User: A histidine sits on a strand of my target, a thioredoxin family protein from Comamonas. How does this nanobody meet it?

Target: MSMGTRPGTTLWQPITDCADLQTRLPSAPTALVLWGGTHCGVCQAIAPRLAAMAAEHFPQLPLLYVDCQATPAACAQYGVFTLPVLRLYVNGHSALEYARAFGVAQVQQEVAAVLARLAALED

Starting nanobody: QVQLVESGGGLVQPRGSLRLSCAASGFTSSLVFMSWYRQAPGKEREMVSTILWFSGTTNYSDSVKGRFTISRDNAKNTVYLHMNSLKPEDTAVYYCNAISKKKNPWGQGTQVTVSS

Modelled complex:
């Protein structure tokens, strides 16, 4: 089953090069990153639900996906040794972290709070 | 200019404890969160713990979960890292980091060494 396009759903952007991740995270005001893998059933189950939630509530939030089997350097470099890991980055710094088991509603609530705080702050 | 000063590092035996402090000066109400990072020789900096300033929500890396506790004192603009059950693998320079909308200063670091 491909991770291809579905109408109205924000897709996870695959990261296939650790250097790309190292460049993109400090440059992005915010980004949501999911570390997973092809043999991670939890990752496969939660990834489309997170994408649907983000498309509805945070349409401008970049969604980045790292396959730890395909790109092991991107996982090792970021200290990811168990799956899944989900992190919200702000200016390349981890603001929220979730590991192994977490709910989409919890993620939605906490991401919304950080983004709301950022929107309320003056430049 | 916001400045961060870490303190509290030192030499400690395995299974020992330390408390690190990070004092912020010049800080404004624009803070989103503060974090502790660490860097062992030959390795990249890694996140240890983060505290959201506005809510007090805390996050920990898996390697320290259950052993380390991040806390804050808003009156002193200070963040603490309470480290328990220390292991040789925790040996590193520990840095604090503060995140606002555009400014992300780092401290100069404090050395923690865990050895028998």
């Amino acid at each position: 089953m491909s991770m291809g396009t579905r109408p109205g759903t924000t897709l996870w952007q695959p990261i296939t090069d650790c250097a790309d991740l190292q460049t993109r995270l400090p440059s992005a005001p915010t980004a949501l990153v999911l570390w997973g893998g092809t043999h991670c059933g939890v990752c496969q189950a939660i990834a489309p639900r997170l994408a649907a939630m983000a498309a509805e509530h945070f349409p401008q939030l970049p969604l980045l996906y790292v396959d730890c089997q395909a790109t092991p350097a991107a996982c090792a470099q970021y200290g990811v040794f168990t799956l899944p890991v989900l992190r919200l980055y702000v200016n390349g710094h981890s603001a929220l972290e979730y590991a192994r088991a977490f709910g989409v509603a919890q993620v939605q609530q906490e991401v919304a709070a950080v983004l709301a705080r950022l929107a309320a702050l003056e430049d | 200019q916001v400045q961060l000063v870490e303190s509290g590092g030192g030499l400690v035996q395995p299974r020992g404890s330390l408390r690190l402090s990070c004092a912020a000066s010049g800080f404004t109400s624009s803070l989103v969160f503060m974090s502790w990072y660490r860097q062992a020789p030959g390795k990249e900096r890694e996140m240890v713990s983060t505290i959201l300033w506005f809510s007090g929500t805390t996050n920990y890396s898996d390697s320290v979960k259950g052993r380390f506790t991040i806390s804050r004192d808003n009156a002193k603009n200070t963040v603490y890292l309470h480290m328990n059950s220390l292991k040789p693998e925790d040996t590193a320079v520990y840095y604090c980091n503060a995140i606002s909308k555009k400014k992300n200063p780092w401290g100069q670091g404090t050395q923690v060494t865990v050895s028998s």

Model: Numbering runs sequentially along each chain, without an antibody scheme. The histidine is target H93, contacted by binder F33, N97, I99, N104 and W106. The site continues along the strand to E97 and takes in a helix carrying V114, R117 and L118. All structures here are model-generated, and every binding effect is computed from them rather than measured. Each round's substitutions are made in the nanobody and compared with the current lead, initially the starting design.

User: With I99Y and K101I in CDR3, does it still hold onto the target as well?

Model: No, its predicted hold is far weaker, with no reliable pose. Binder I99 packs against target V90 and H93, while K101 hydrogen-bonds to the backbone of N91, L118 and L121 and forms a salt bridge with D123. Tyrosine may crowd the strand and isoleucine lacks lysine's charge, but their effects cannot be separated.

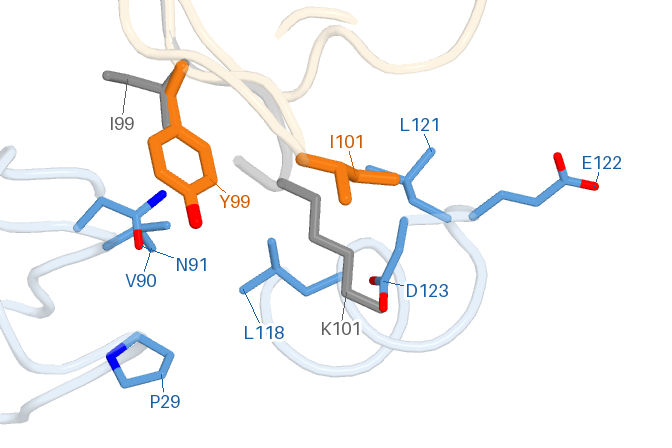
I99Y and K101I overlaid on the earlier pose near target V90, N91 and D123, with old side chains gray, new ones orange and target residues blue. Here and below, any dashes link polar atoms that lie close in one sampled model; the description keeps to bonds found in a majority of the models.

User: Is the binder improved by F33H in CDR1 with F54W in CDR2?

Model: It appears not; predicted binding worsens greatly, and the pose becomes uncertain. F33 lies across target V90, H93, S94 and A95, and F54 against A113, V114 and R117. Histidine's polarity or tryptophan's bulk could be responsible.

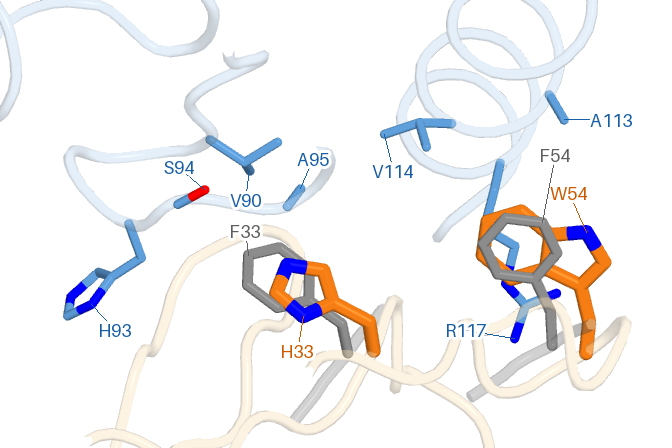
F33H and F54W with target H93, V114 and R117.

User: Does T50Y in CDR2 improve binding?

Model: No, it makes predicted binding far worse. T50 hydrogen-bonds to the backbone of target S94 and rests against A95. The variant has no dependable pose, perhaps because a large ring cannot fit so near the strand.

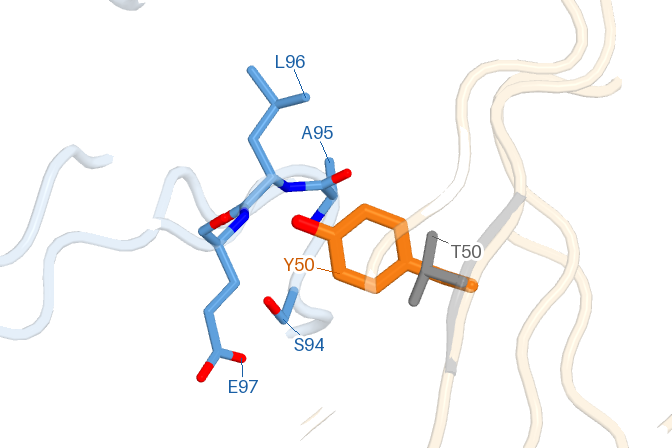
T50Y overlaid on the earlier pose beside target S94 and A95.

User: Could F33P weaken the interaction?

Model: Yes, it is predicted to weaken it severely, leaving no convincing pose. Proline cannot cover the target from V90 to A95 as phenylalanine does, and it may also distort the binder's backbone.

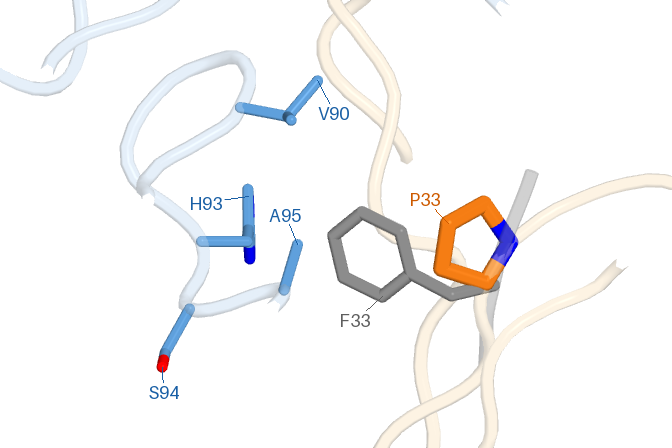
F33P overlaid on the earlier pose beside target V90 and H93 to A95.

User: Does a variant with S35P in CDR1 and T50V bind more tightly than the current lead?

Model: No, far less tightly in the prediction, and its placement is uncertain. S35 only grazes target S94, but proline could disturb the nanobody's fold. Valine keeps threonine's shape without its hydrogen-bonding hydroxyl. Either could explain the loss.

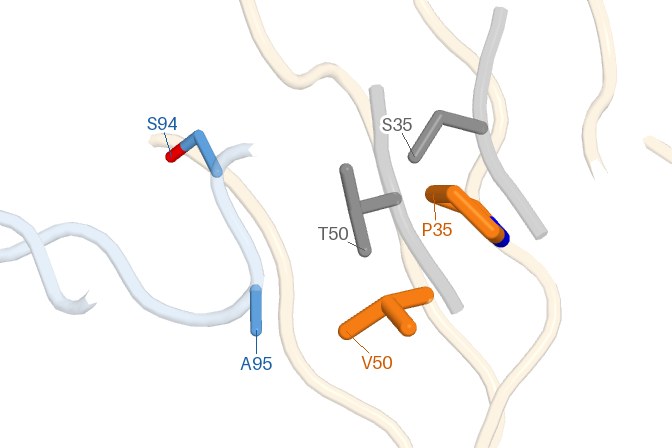
S35P and T50V with target S94 and A95.

User: Would ordering L52F with N59S, both in CDR2, give me a better binder?

Model: No, expect a much worse one, with no trustworthy pose. L52 packs against target V114, and N59 hydrogen-bonds to the backbone of A95 and E97. Phenylalanine may be too large, or serine too short.

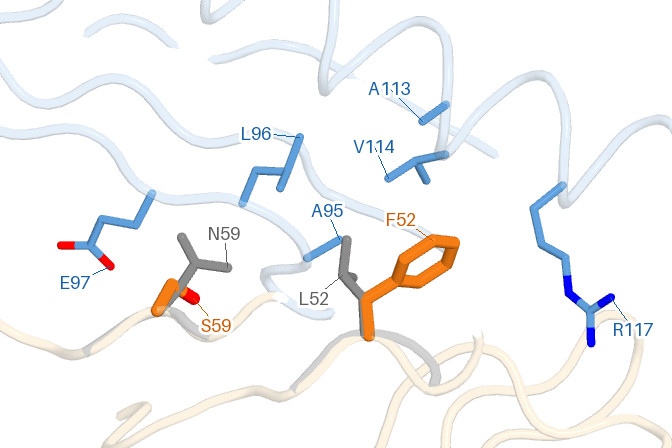
L52F and N59S overlaid on the earlier pose near target A95, E97 and V114.

User: Does S30L in CDR1 keep the same hold?

Model: Yes, it is predicted to hold about as well. Serine and leucine both merely brush target R117 and L121, so the added hydrophobic surface probably stays unburied. The current lead stands.

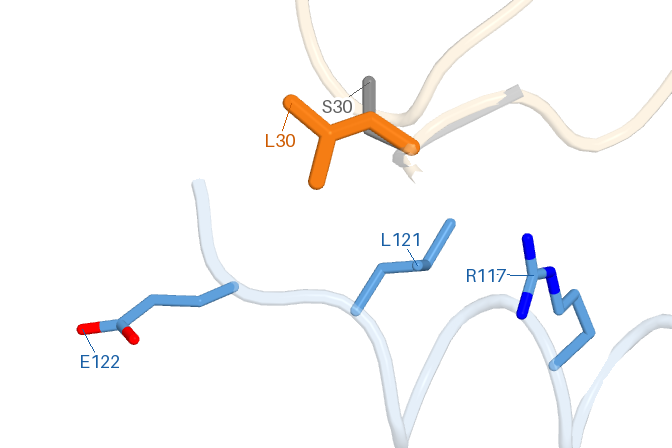
S30L with target R117, L121 and E122.

User: Is the binder improved by F33W?

Model: It appears not; modelled binding falls sharply, and no pose is convincing. Tryptophan is still aromatic, so the inference is that the surface around target H93 suits phenylalanine's particular size and shape.

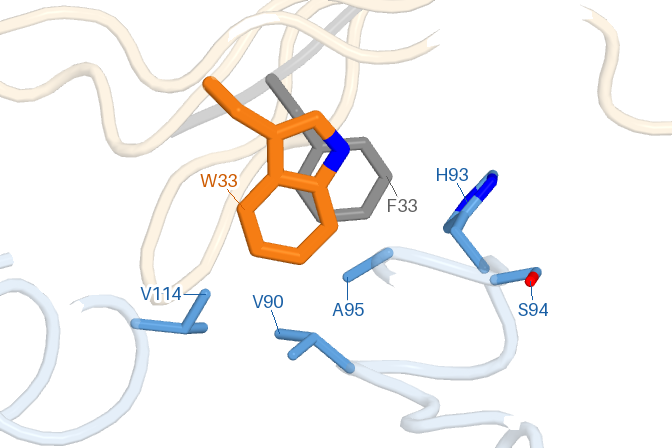
F33W with target V90, H93 to A95, and V114.

User: Does S29E in CDR1 improve binding?

Model: No, it is predicted to be roughly neutral, and is not kept. S29's backbone hydrogen bond to target R117 goes, and the glutamate finds no steady partner despite arginine's opposite charge. Binder N104 also loses target N91, while L52 gains L96.

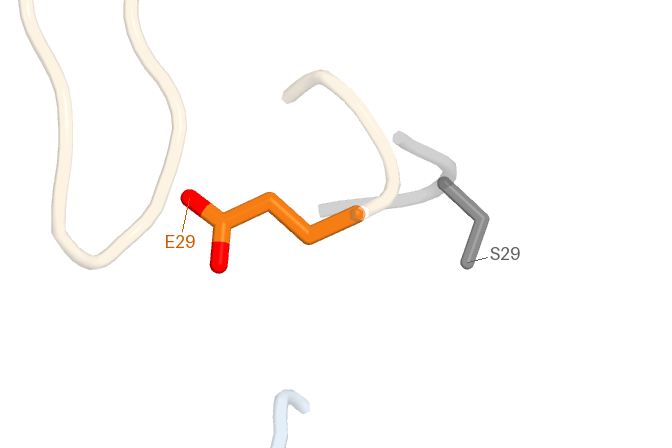
S29E, with no target residue close enough to draw.

User: Could L31W in CDR1 weaken the interaction?

Model: Unlikely; predicted binding stays similar, and the current lead stands. Both residues hydrogen-bond to target R117 through their backbone, which probably makes the side chain unimportant. Binder N104 stops packing against target N91, at little apparent cost.

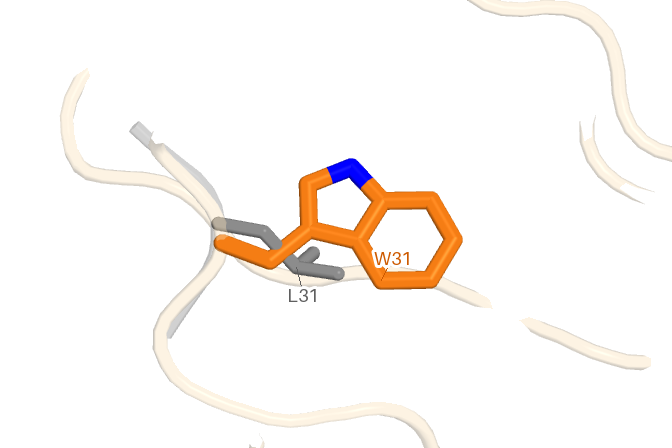
L31W, with no target residue near enough to show.

User: Does the L52W variant bind more tightly?

Model: No, it is modelled as binding far less tightly, without a reliable pose. Leucine's place against target V114 may be too narrow for a ring, which would also fit the earlier L52F pair.

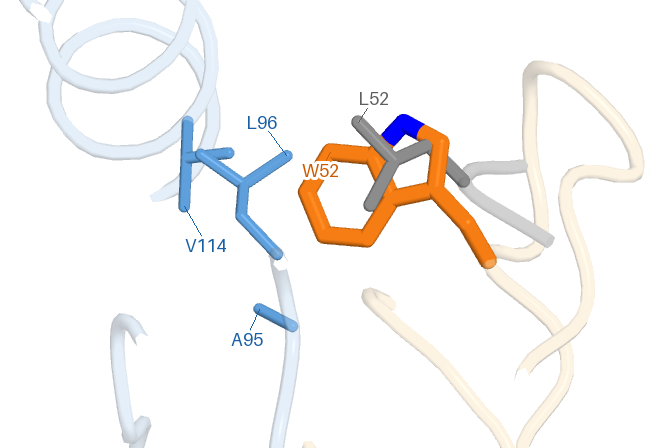
L52W with target A95, L96 and V114.

User: Would ordering V32Y in CDR1 with I99N give me a better binder?

Model: No, a far worse one is predicted, with its pose in doubt. V32 packs against target R117 and L118, where tyrosine may not fit. Asparagine brings a polar group to I99's hydrophobic contact with target V90. Neither can be blamed alone.

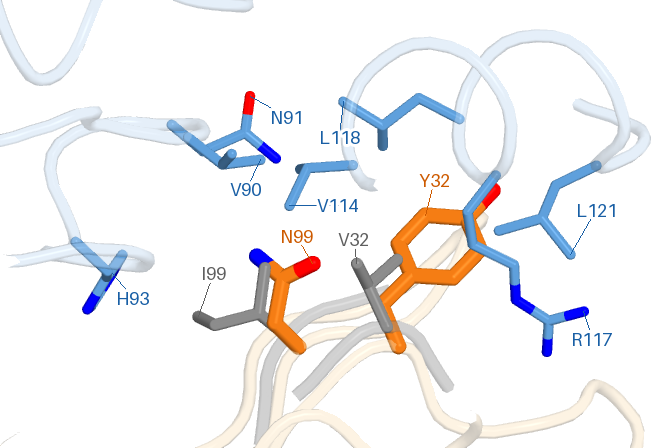
V32Y and I99N overlaid on the earlier pose near target V90, H93, R117 and L118.

User: With F54P, and N104S in CDR3, does it still hold on as well?

Model: Yes, and even better in the prediction, so this becomes the current lead. P54 keeps target R117 but gives up A113 and V114; S104 keeps H93 but loses N91. Binder E44 also leaves target Q77, I99 leaves V90, and N59 loses its bond to A95. These losses do not explain the gain. Proline may steady its loop, but neither substitution is tested alone.

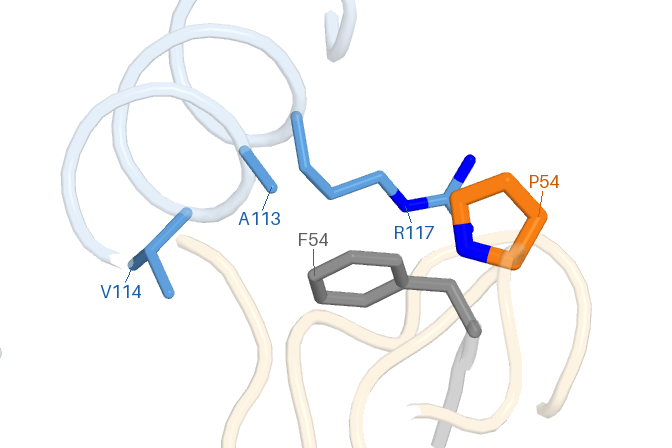
F54P with target A113, V114 and R117.

User: Is that binder improved by N97I in CDR3?

Model: It appears so; predicted binding strengthens, and I97 joins the current lead. Asparagine's hydrogen bond to target H93 gives way to packing against it. A nonpolar side chain may suit the ring better, since burying an amide means stripping away its water.

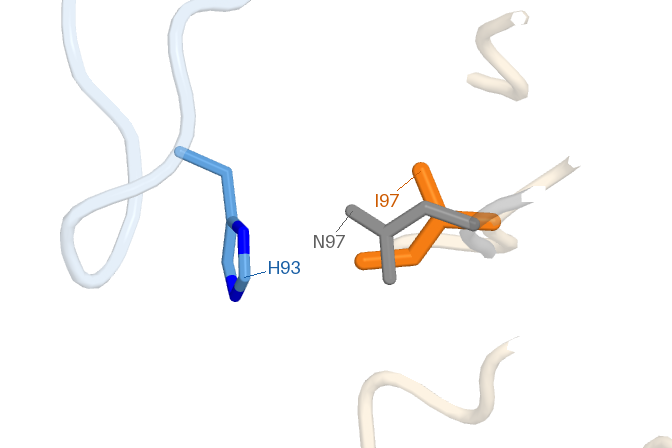
N97I with target H93.

User: Does N59R improve binding?

Model: No, it makes predicted binding worse, so N59 stays. Arginine keeps the packing on target L96 but trades a backbone hydrogen bond with E97 for a salt bridge with E110. Binder S100 gains a bond to target N91, while T50 loses one to A95, V32 leaves R117 and D62 leaves A99. The new charge pair apparently cannot repay a looser fit along the strand.

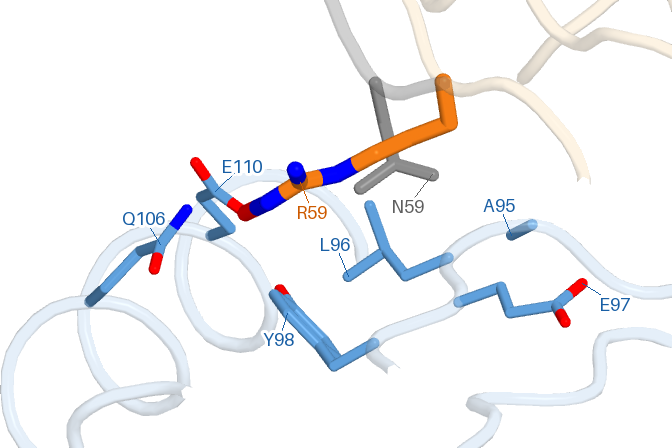
N59R with target L96, E97 and E110.

User: Could I99V weaken the interaction?

Model: Unlikely; it is predicted to strengthen it, and V99 is carried forward. In the current lead I99 packs only against target H93, whereas valine reaches both V90 and H93. Binder L52 also gains target L96. Being one carbon smaller but still hydrophobic may let the surfaces settle closer.

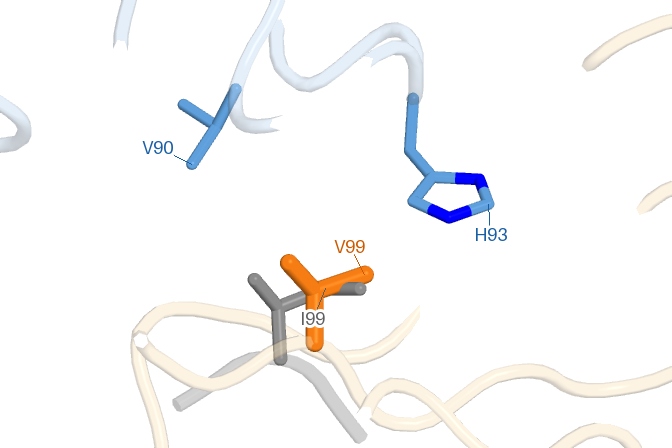
I99V with target V90 and H93.

User: Does the F33M variant bind more tightly than the current lead?

Model: No, far less tightly by prediction. Methionine keeps target H93, S94 and A95 but loses V90. Binder T50 shifts its hydrogen bond from target A95 to S94, and L52 and N59 gain contact with A95, while V32 loses R117 and L52 loses V114. A flexible chain seems unable to replace the flat ring, and the grip on the helix appears to loosen.

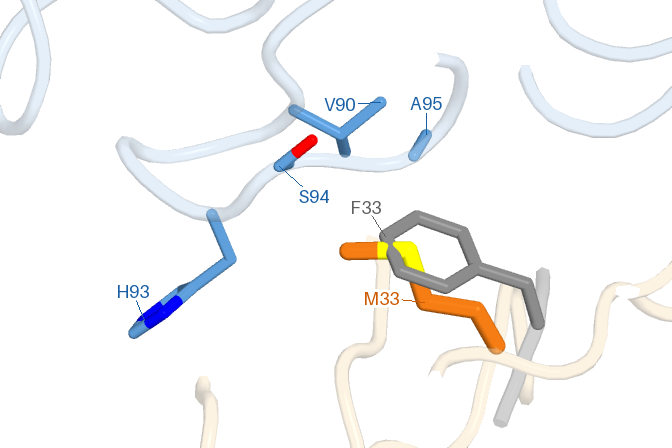
F33M with target V90 and H93 to A95.

User: Which design comes out best, and what does this target want?

Model: The best carries F54P, N97I, I99V and N104S. It is predicted to bind far better than the start, with a confidently modelled interface.

Final nanobody: QVQLVESGGGLVQPRGSLRLSCAASGFTSSLVFMSWYRQAPGKEREMVSTILWPSGTTNYSDSVKGRFTISRDNAKNTVYLHMNSLKPEDTAVYYCIAVSKKKSPWGQGTQVTVSS

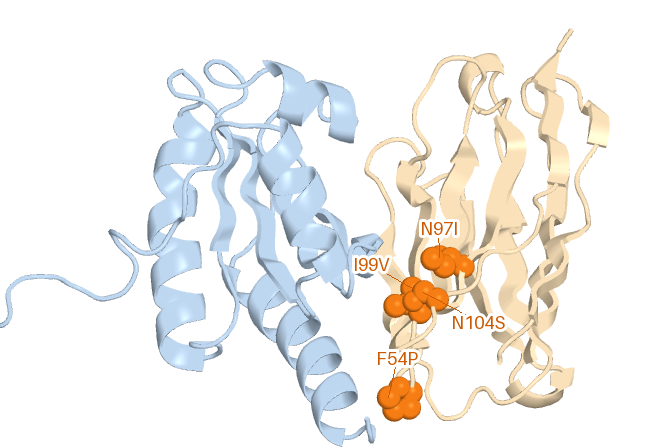
The final complex, with the target pale blue, the binder pale orange and side chains that differ from the start as orange spheres.

The predictions favor close hydrophobic packing around target V90 and H93: phenylalanine at binder position 33, where no replacement tried holds up, isoleucine at 97 and valine at 99.

Along the target's strand, they favor compact polar residues that bond to its backbone, binder T50 to A95 and N59 to E97, with framework Y37 bonding to S94. Against the helix, they favor keeping aliphatic V32 and L52, though V32 is changed only in a pair. Binder K101 and D62 keep salt bridges with target D123 and R100, whose separate worth is untested. P54 and S104 are supported only together, and positions 29 to 31 tolerate the substitutions tried without gaining from them.

The predictions argue against large rings at binder positions 50 and 52, and against giving up a hydrogen bond to the strand for a salt bridge at 59.